Design review of a nanobody against a Mollicutes transcriptional repressor

The target was a transcriptional repressor from a Mollicutes bacterium, or possibly one domain of it: MKYSKQRELILNYVLNSHEHPTADMVYKAVQKDMPNISLGTVYRNLNQLCESNLIRRIILPNKIDRFDKIYQEHCHLYCNNCEEIIDINKDLMLPISDKIKKLTNYEIISHNIVFIGICFECQKEKGR

The starting nanobody was: EVQLVESGGGQVETGGSLRLSCQASGSLLDLKKTAWFRQRPGKEREFVATIRNEGDRTTYGSSVKGRFTISRDNAKSTVYLQMNSLKPEDTAVYYCYAQKSRGFSWGQGTQVTVSS

Co-folded model of the target and the binder:
Amino acid sequence: MKYSKQRELILNYVLNSHEHPTADMVYKAVQKDMPNISLGTVYRNLNQLCESNLIRRIILPNKIDRFDKIYQEHCHLYCNNCEEIIDINKDLMLPISDKIKKLTNYEIISHNIVFIGICFECQKEKGR
Amino acid sequence: EVQLVESGGGQVETGGSLRLSCQASGSLLDLKKTAWFRQRPGKEREFVATIRNEGDRTTYGSSVKGRFTISRDNAKSTVYLQMNSLKPEDTAVYYCYAQKSRGFSWGQGTQVTVSS
Repeated sequence: MKYSKQRELILNYVLNSHEHPTADMVYKAVQKDMPNISLGTVYRNLNQLCESNLIRRIILPNKIDRFDKIYQEHCHLYCNNCEEIIDINKDLMLPISDKIKKLTNYEIISHNIVFIGICFECQKEKGR
Repeated sequence: EVQLVESGGGQVETGGSLRLSCQASGSLLDLKKTAWFRQRPGKEREFVATIRNEGDRTTYGSSVKGRFTISRDNAKSTVYLQMNSLKPEDTAVYYCYAQKSRGFSWGQGTQVTVSS
């Protein structure tokens, strides 16, 4: 992948983000350093970074993708009501890939797990 | 990882008041929200109250609304639950919860016992 100042800024924002940013959040953040950057350029660079396995895409029911750094295995909780996302470290759930390998004899190359639920605040709003 | 330590639990008569404290190991400003949950005898853990960092917005469970107040003191890195007009059904272990952008933590809990 060819060096690009734009792509480096986008990558660094995602890697250093405390959130799971959308393309729009990345765009607004990068605009501070590159005022003339287009949203289309941000999308292209995010897609290229995902294809190169430098970041990953979180596919959600609301059809608004989020982007995430790649680090220690973790999965995501998504609130179907307010769309909040949090990380779950898979250390406590360690052997999912191993169990699937044992059950199927497949070599597991990757996985992407999102738990879809209703967060405790949204449960309260629905009388739960 | 944020460490949370609850205190202020104890025994109190019906109609009485208690204030619970939850001390966080870091700045409350680094958290998205903090909350109190409780587990009554033989019941699953249930939501009590939350306070969000942005705008100090609060939300309460229906059984405690109007009687309990969540608040925080950023200088002391402490979240409070003021419990007034206590009832025997408020008897529970109360847990502090904190959520960062990417993770969460639970405290060990503090017992509240409301006698008849």

Residues are numbered sequentially along each chain. The site centered on a target strand running from Glu84 to Ile88, flanked by a helix carrying Phe120, Glu121 and Lys124 and by a polar patch formed by Ser17 to His20, Asp68 and Lys69. Binder Phe37, Phe47 and Tyr97 gathered around target Phe120, while CDR3 reached across the strand to the polar patch. All structures and outcomes here were computed rather than measured, and may not reflect real binding. Each candidate was made from, and compared with, the best design so far, called the reference.

The first candidate carried K33R in CDR1, where Lys33 formed salt bridges with target Glu84 and Glu121 and rested against Phe120. Should K33R be adopted, the prediction ran, the target would be held about equally tightly, so the reference stood. Arg33 kept both bridges and the Phe120 contact, which suggested that either long, positive side chain suited this acidic spot.

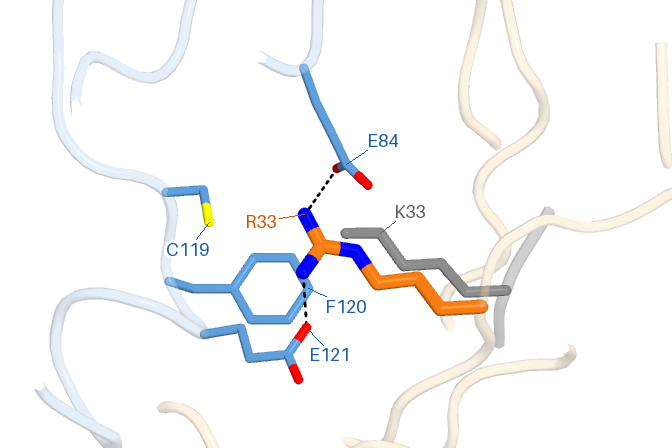
K33R near target Glu84, Phe120 and Glu121, with the old side chain gray, the new one orange and target residues blue. In every panel, a dashed line is a polar contact in that particular model; a bond that most other predictions lack is treated as absent in the text.

K100S replaced a CDR3 lysine that had no steady contact with the target. The mutant looked like a wash in the model and was set aside. Ser100 only grazed target Ile86, and binder Arg102 added a hydrogen bond to the backbone of target Ser17. The side chain at position 100 probably contributed little either way.

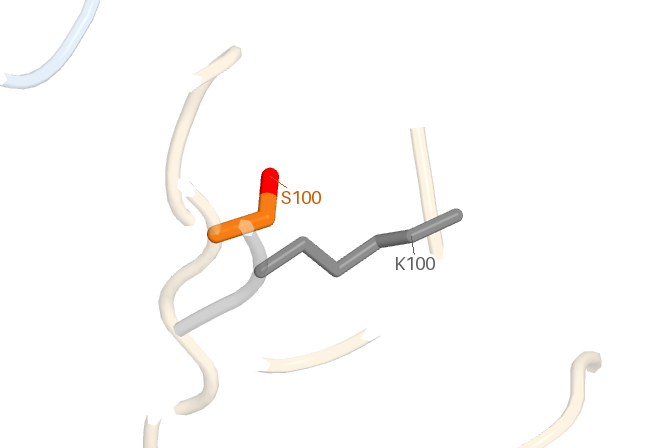
K100S, with no target residue close enough to be drawn.

K32R changed a CDR1 lysine that just brushed target Glu19. This variant was predicted to engage the target more strongly than the reference did, and it became the reference. Arg32 formed a salt bridge with Glu19, lay against target Glu84 and hydrogen-bonded to the backbone of Ile85. Arginine's reach and broad guanidinium group probably let it link loop and strand. That apparently outweighed the loss of contacts from binder Thr59 and Tyr60 to target Lys124, and of the hydrogen bond from binder Gln99 to Glu84.

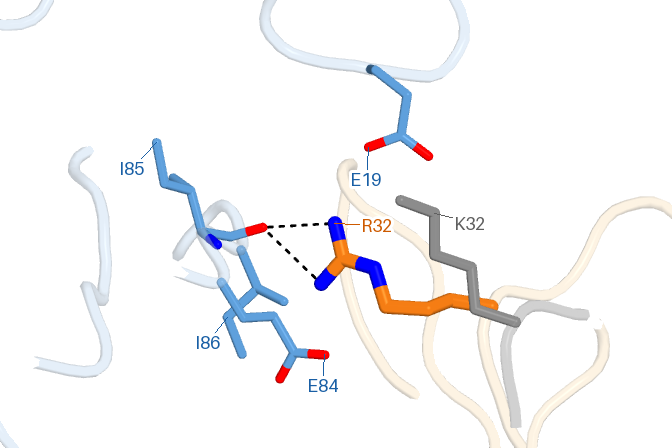
K32R near target Glu19, Glu84, Ile85 and Ile86.

K33I+Q99H replaced the lysine bridging target Glu84 and Glu121, along with a CDR3 glutamine resting on target Ile86. Per the model, the pair probably impaired recognition severely, and it was dropped. The binder could not be placed with confidence, so no new contacts could be read. Removing a positive charge from between two glutamates was a plausible cause, but neither edit was tried alone.

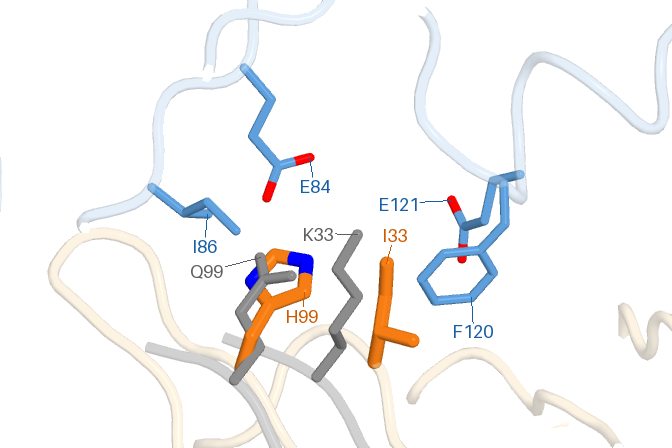
K33I+Q99H with target Glu84, Ile86, Phe120 and Glu121.

K33R was then evaluated alongside Arg32, with Lys33 still bridging target Glu84 and Glu121 beforehand. This binder was computed to bind about as strongly as the reference and was not kept. Arg33 again preserved both bridges and touched target Phe120, so the neighboring arginine seemed not to alter what this position accepted.

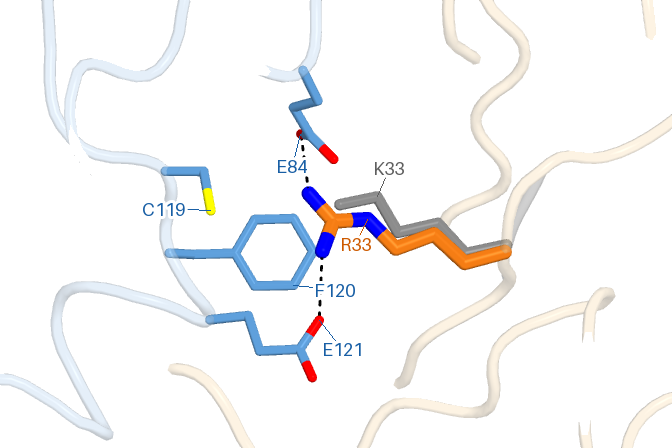
K33R beside target Glu84, Cys119, Phe120 and Glu121.

T50S removed a methyl group from a CDR2 threonine that sat against target Phe120 and Glu121. With T50S adopted, the target was expected to be held more tightly, and the edit joined K32R in the reference. Ser50 stayed against Glu121 and now hydrogen-bonded to it, while binder Thr59 also came into contact with that glutamate. The smaller side chain may have been freer to turn its hydroxyl toward the carboxylate.

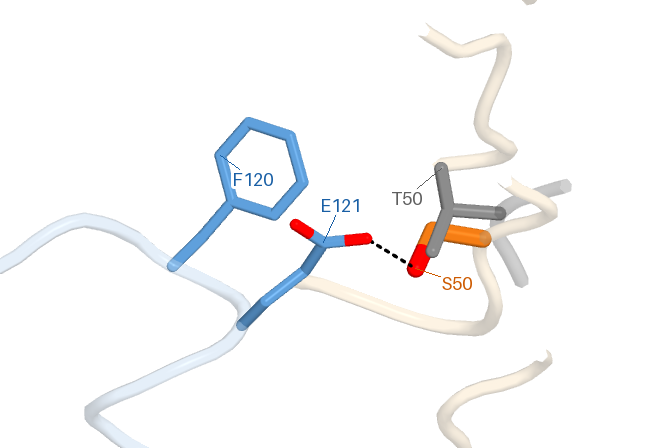
T50S beside target Phe120 and Glu121.

R102E reversed a charge in CDR3. Arg102 had formed salt bridges with target Asp68 and Asp87 and hydrogen bonds with His20 and the Glu19 backbone, while lying close to the like charge of Lys69. The mutant looked like a step backward in the prediction and was discarded. Glu102 paired with target Lys69 and made hydrogen bonds to His18 and Tyr71, but both aspartate bridges vanished, as did the bridge from binder Arg32 to Glu19. Pairing with the lysine seemed a poor trade for the aspartates.

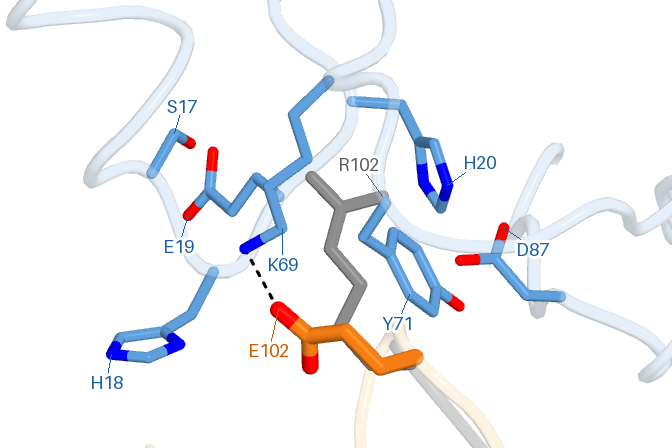
R102E among target His18, Glu19, His20, Lys69, Tyr71 and Asp87.

G103E put a side chain on a CDR3 glycine that lightly touched target Ile86 and Asp87. As modelled, the variant engaged the target far less strongly than the reference did, and it was rejected. Glu103 found no steady partner. Binder Arg32 lost its bonds to target Glu19 and Ile85, and binder Arg52 lost a bridge to Glu84, although binder Gln99 and Arg102 gained contacts. Added bulk or lost backbone freedom may have shifted the loop, perhaps aggravated by repulsion from Asp87.

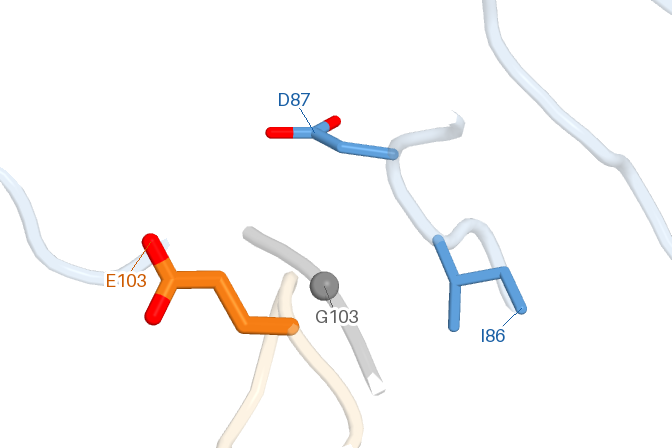
G103E beside target Ile86 and Asp87.

T59I+S101P altered CDR2 and CDR3 together. Thr59 had leaned on target Glu121, while Ser101 touched Glu19, hydrogen-bonded to the His18 backbone and paired backbone to backbone with Asp87. According to the model, recognition was probably left intact, and the reference was unchanged. Ile59 still met Glu121, and Pro101 rested on His18 and kept the Asp87 bond, though binder Arg32 lost its Glu19 bridge. The serine hydroxyl appeared dispensable in this pairing, but the two edits could have offset each other.

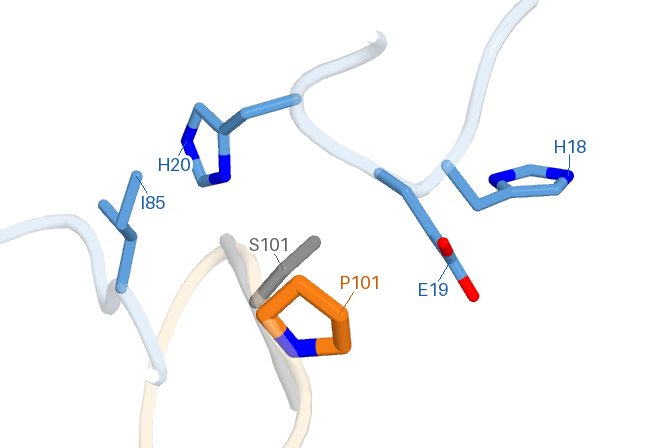
S101P near target His18, Glu19, His20 and Ile85.

F104K was evaluated at a CDR3 phenylalanine that lay on target Ile86. This binder was predicted to bind far more weakly than the reference and went no further. No reliable arrangement of the complex emerged. The likely reason was that a flexible, charged side chain could not replace an aromatic ring on a nonpolar surface.

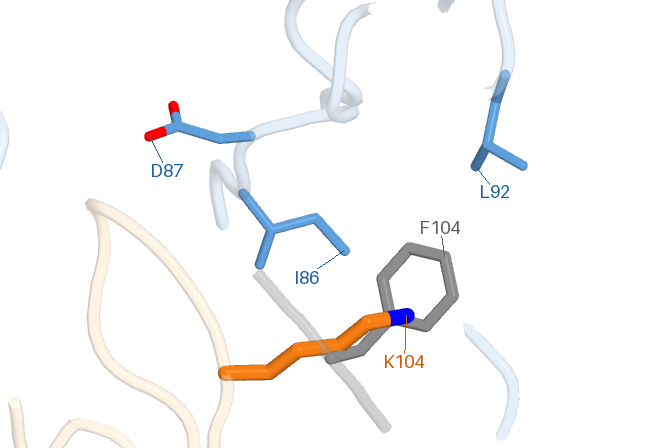
F104K with target Ile86, Asp87 and Leu92.

G103I returned to the glycine skimming target Ile86 and Asp87. Were it adopted, the model indicated, the target would be held far more weakly, so glycine stayed. The binder's position was too uncertain to assign contacts. Since an uncharged replacement had now fared badly too, the position probably needed glycine's small size or backbone freedom.

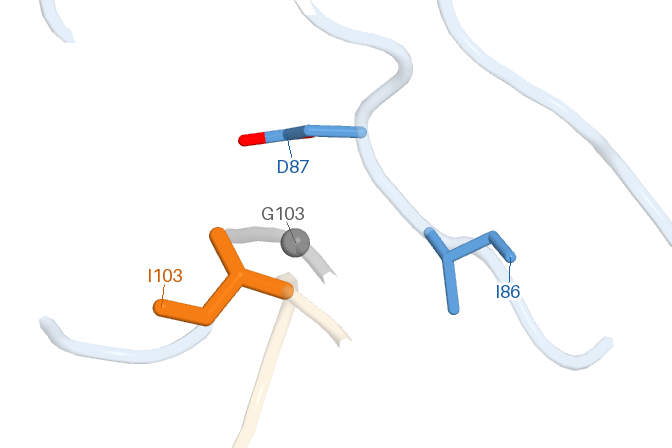
G103I with target Ile86 and Asp87.

K33R+Q99E changed the lysine between target Glu84 and Glu121 and the glutamine on Ile86. The double mutant looked like an improvement in the prediction, and both edits entered the reference. Arg33 lay against target Phe120 and Glu121 and bridged only to Glu121. Glu99 stayed on Ile86, close to the like charge of Glu84, and binder Phe104 moved from target Ile86 to Leu92. These contacts did not readily explain the gain. K33R had been neutral in earlier references and Q99E was never tried alone, so the credit belonged to the pair.

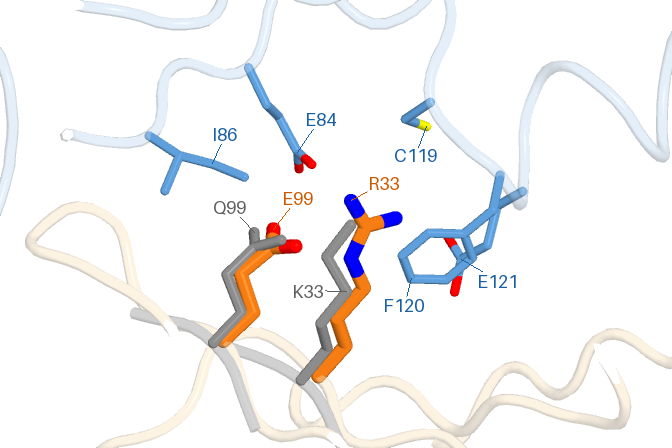
K33R+Q99E near target Glu84, Ile86, Phe120 and Glu121.

R102L replaced the arginine that bridged target Asp68 and Asp87 and hydrogen-bonded to His20 and the backbones of Ser17 and Glu19. The variant was computed to engage the target less strongly than the reference did and was not retained. Leu102 merely rested on target His18, while binder Arg32 lost its Glu19 bridge and binder Ser101 its bond to His18. Together with R102E, this suggested that the patch favored a positive hydrogen-bond donor.

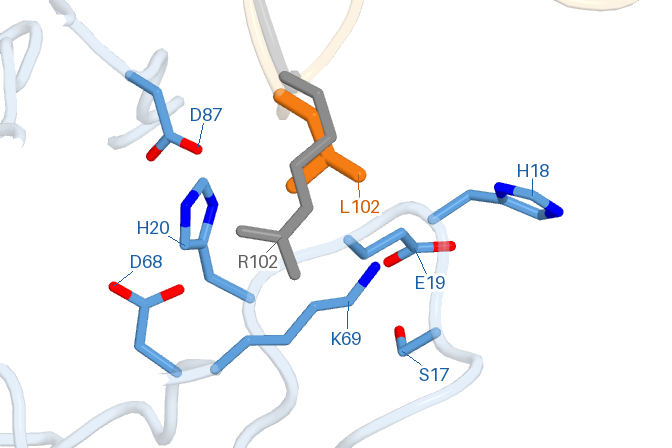
R102L among target Ser17, His18, Glu19, His20, Asp68, Lys69 and Asp87.

R32L exchanged the CDR1 arginine that contacted target Glu19, Glu84 and the Ile85 backbone. Per the model, the edit probably impaired recognition, and arginine remained. Leu32 made only glancing contact with target Glu84 and Ile86. Leucine could offer neither charge nor side-chain hydrogen bonds, and lysine had also done less well, so arginine's geometry seemed to matter beyond its charge.

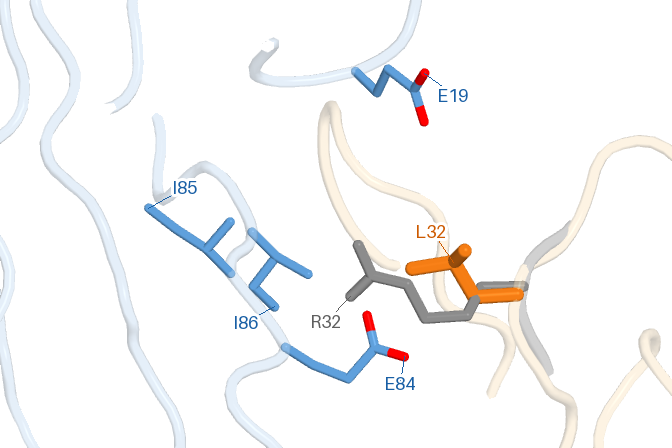
R32L near target Glu19, Glu84, Ile85 and Ile86.

S101I was evaluated at the serine that touched target Glu19 and bonded to the backbones of His18 and Asp87. This binder was expected to bind more weakly than the reference, and the edit was left out. Ile101 kept the Asp87 bond and pressed against Glu19 and His20, but binder Arg102 lost its hydrogen bonds to both, and binder Arg32 lost its Glu19 bridge. New contacts from binder Arg102 to target Tyr71 and from binder Phe104 to Ile86 did not compensate. The proline candidate had lost the same bridge without a net penalty, so the branched side chain's disturbance of Arg102 was the likelier cause.

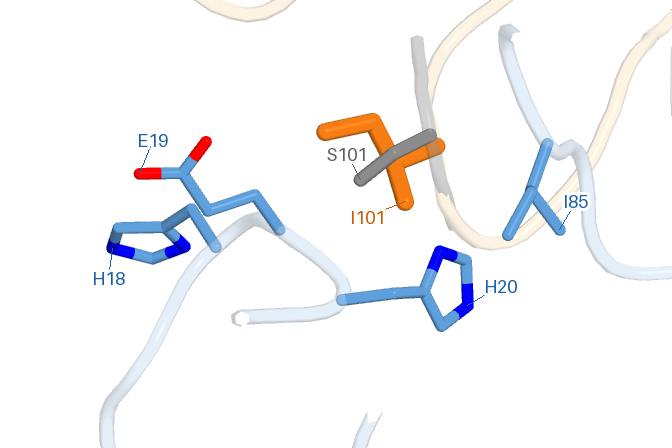
S101I near target His18, Glu19, His20 and Ile85.

The best design overall carried K32R+K33R+T50S+Q99E. It was predicted to be far better than the start, with moderate confidence in its modelled interface. Its sequence was: EVQLVESGGGQVETGGSLRLSCQASGSLLDLRRTAWFRQRPGKEREFVASIRNEGDRTTYGSSVKGRFTISRDNAKSTVYLQMNSLKPEDTAVYYCYAEKSRGFSWGQGTQVTVSS

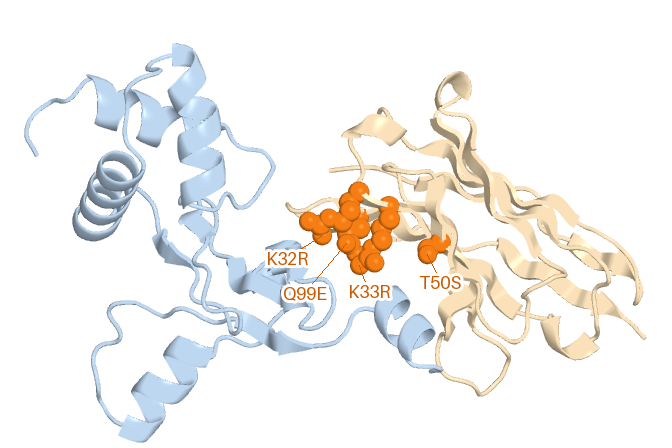
The whole final complex, with the target pale blue, the binder pale orange and the side chains that differ from the start as orange spheres.

The predictions favored a binder that met this largely acidic site with arginines and covered its nonpolar patches with aromatic rings. Binder Arg32 linked target Glu19 to the strand, binder Arg102 joined target Asp68, Asp87 and the nearby loop, and binder Arg52 bridged target Glu84 and Glu121. Binder position 33 accepted lysine or arginine, with Arg33 and Glu99 favored as a pair, and position 50 did better with serine facing target Glu121. Binder Phe104 covered target Ile88 and Leu92 in the final design, while binder Phe37, Phe47 and Tyr97, never edited, surrounded target Phe120. On the binder, the predictions argued against replacing Arg32 or Arg102, putting a bulky branched residue at 101, adding a side chain at Gly103, or trading the ring at 104 for a positive charge.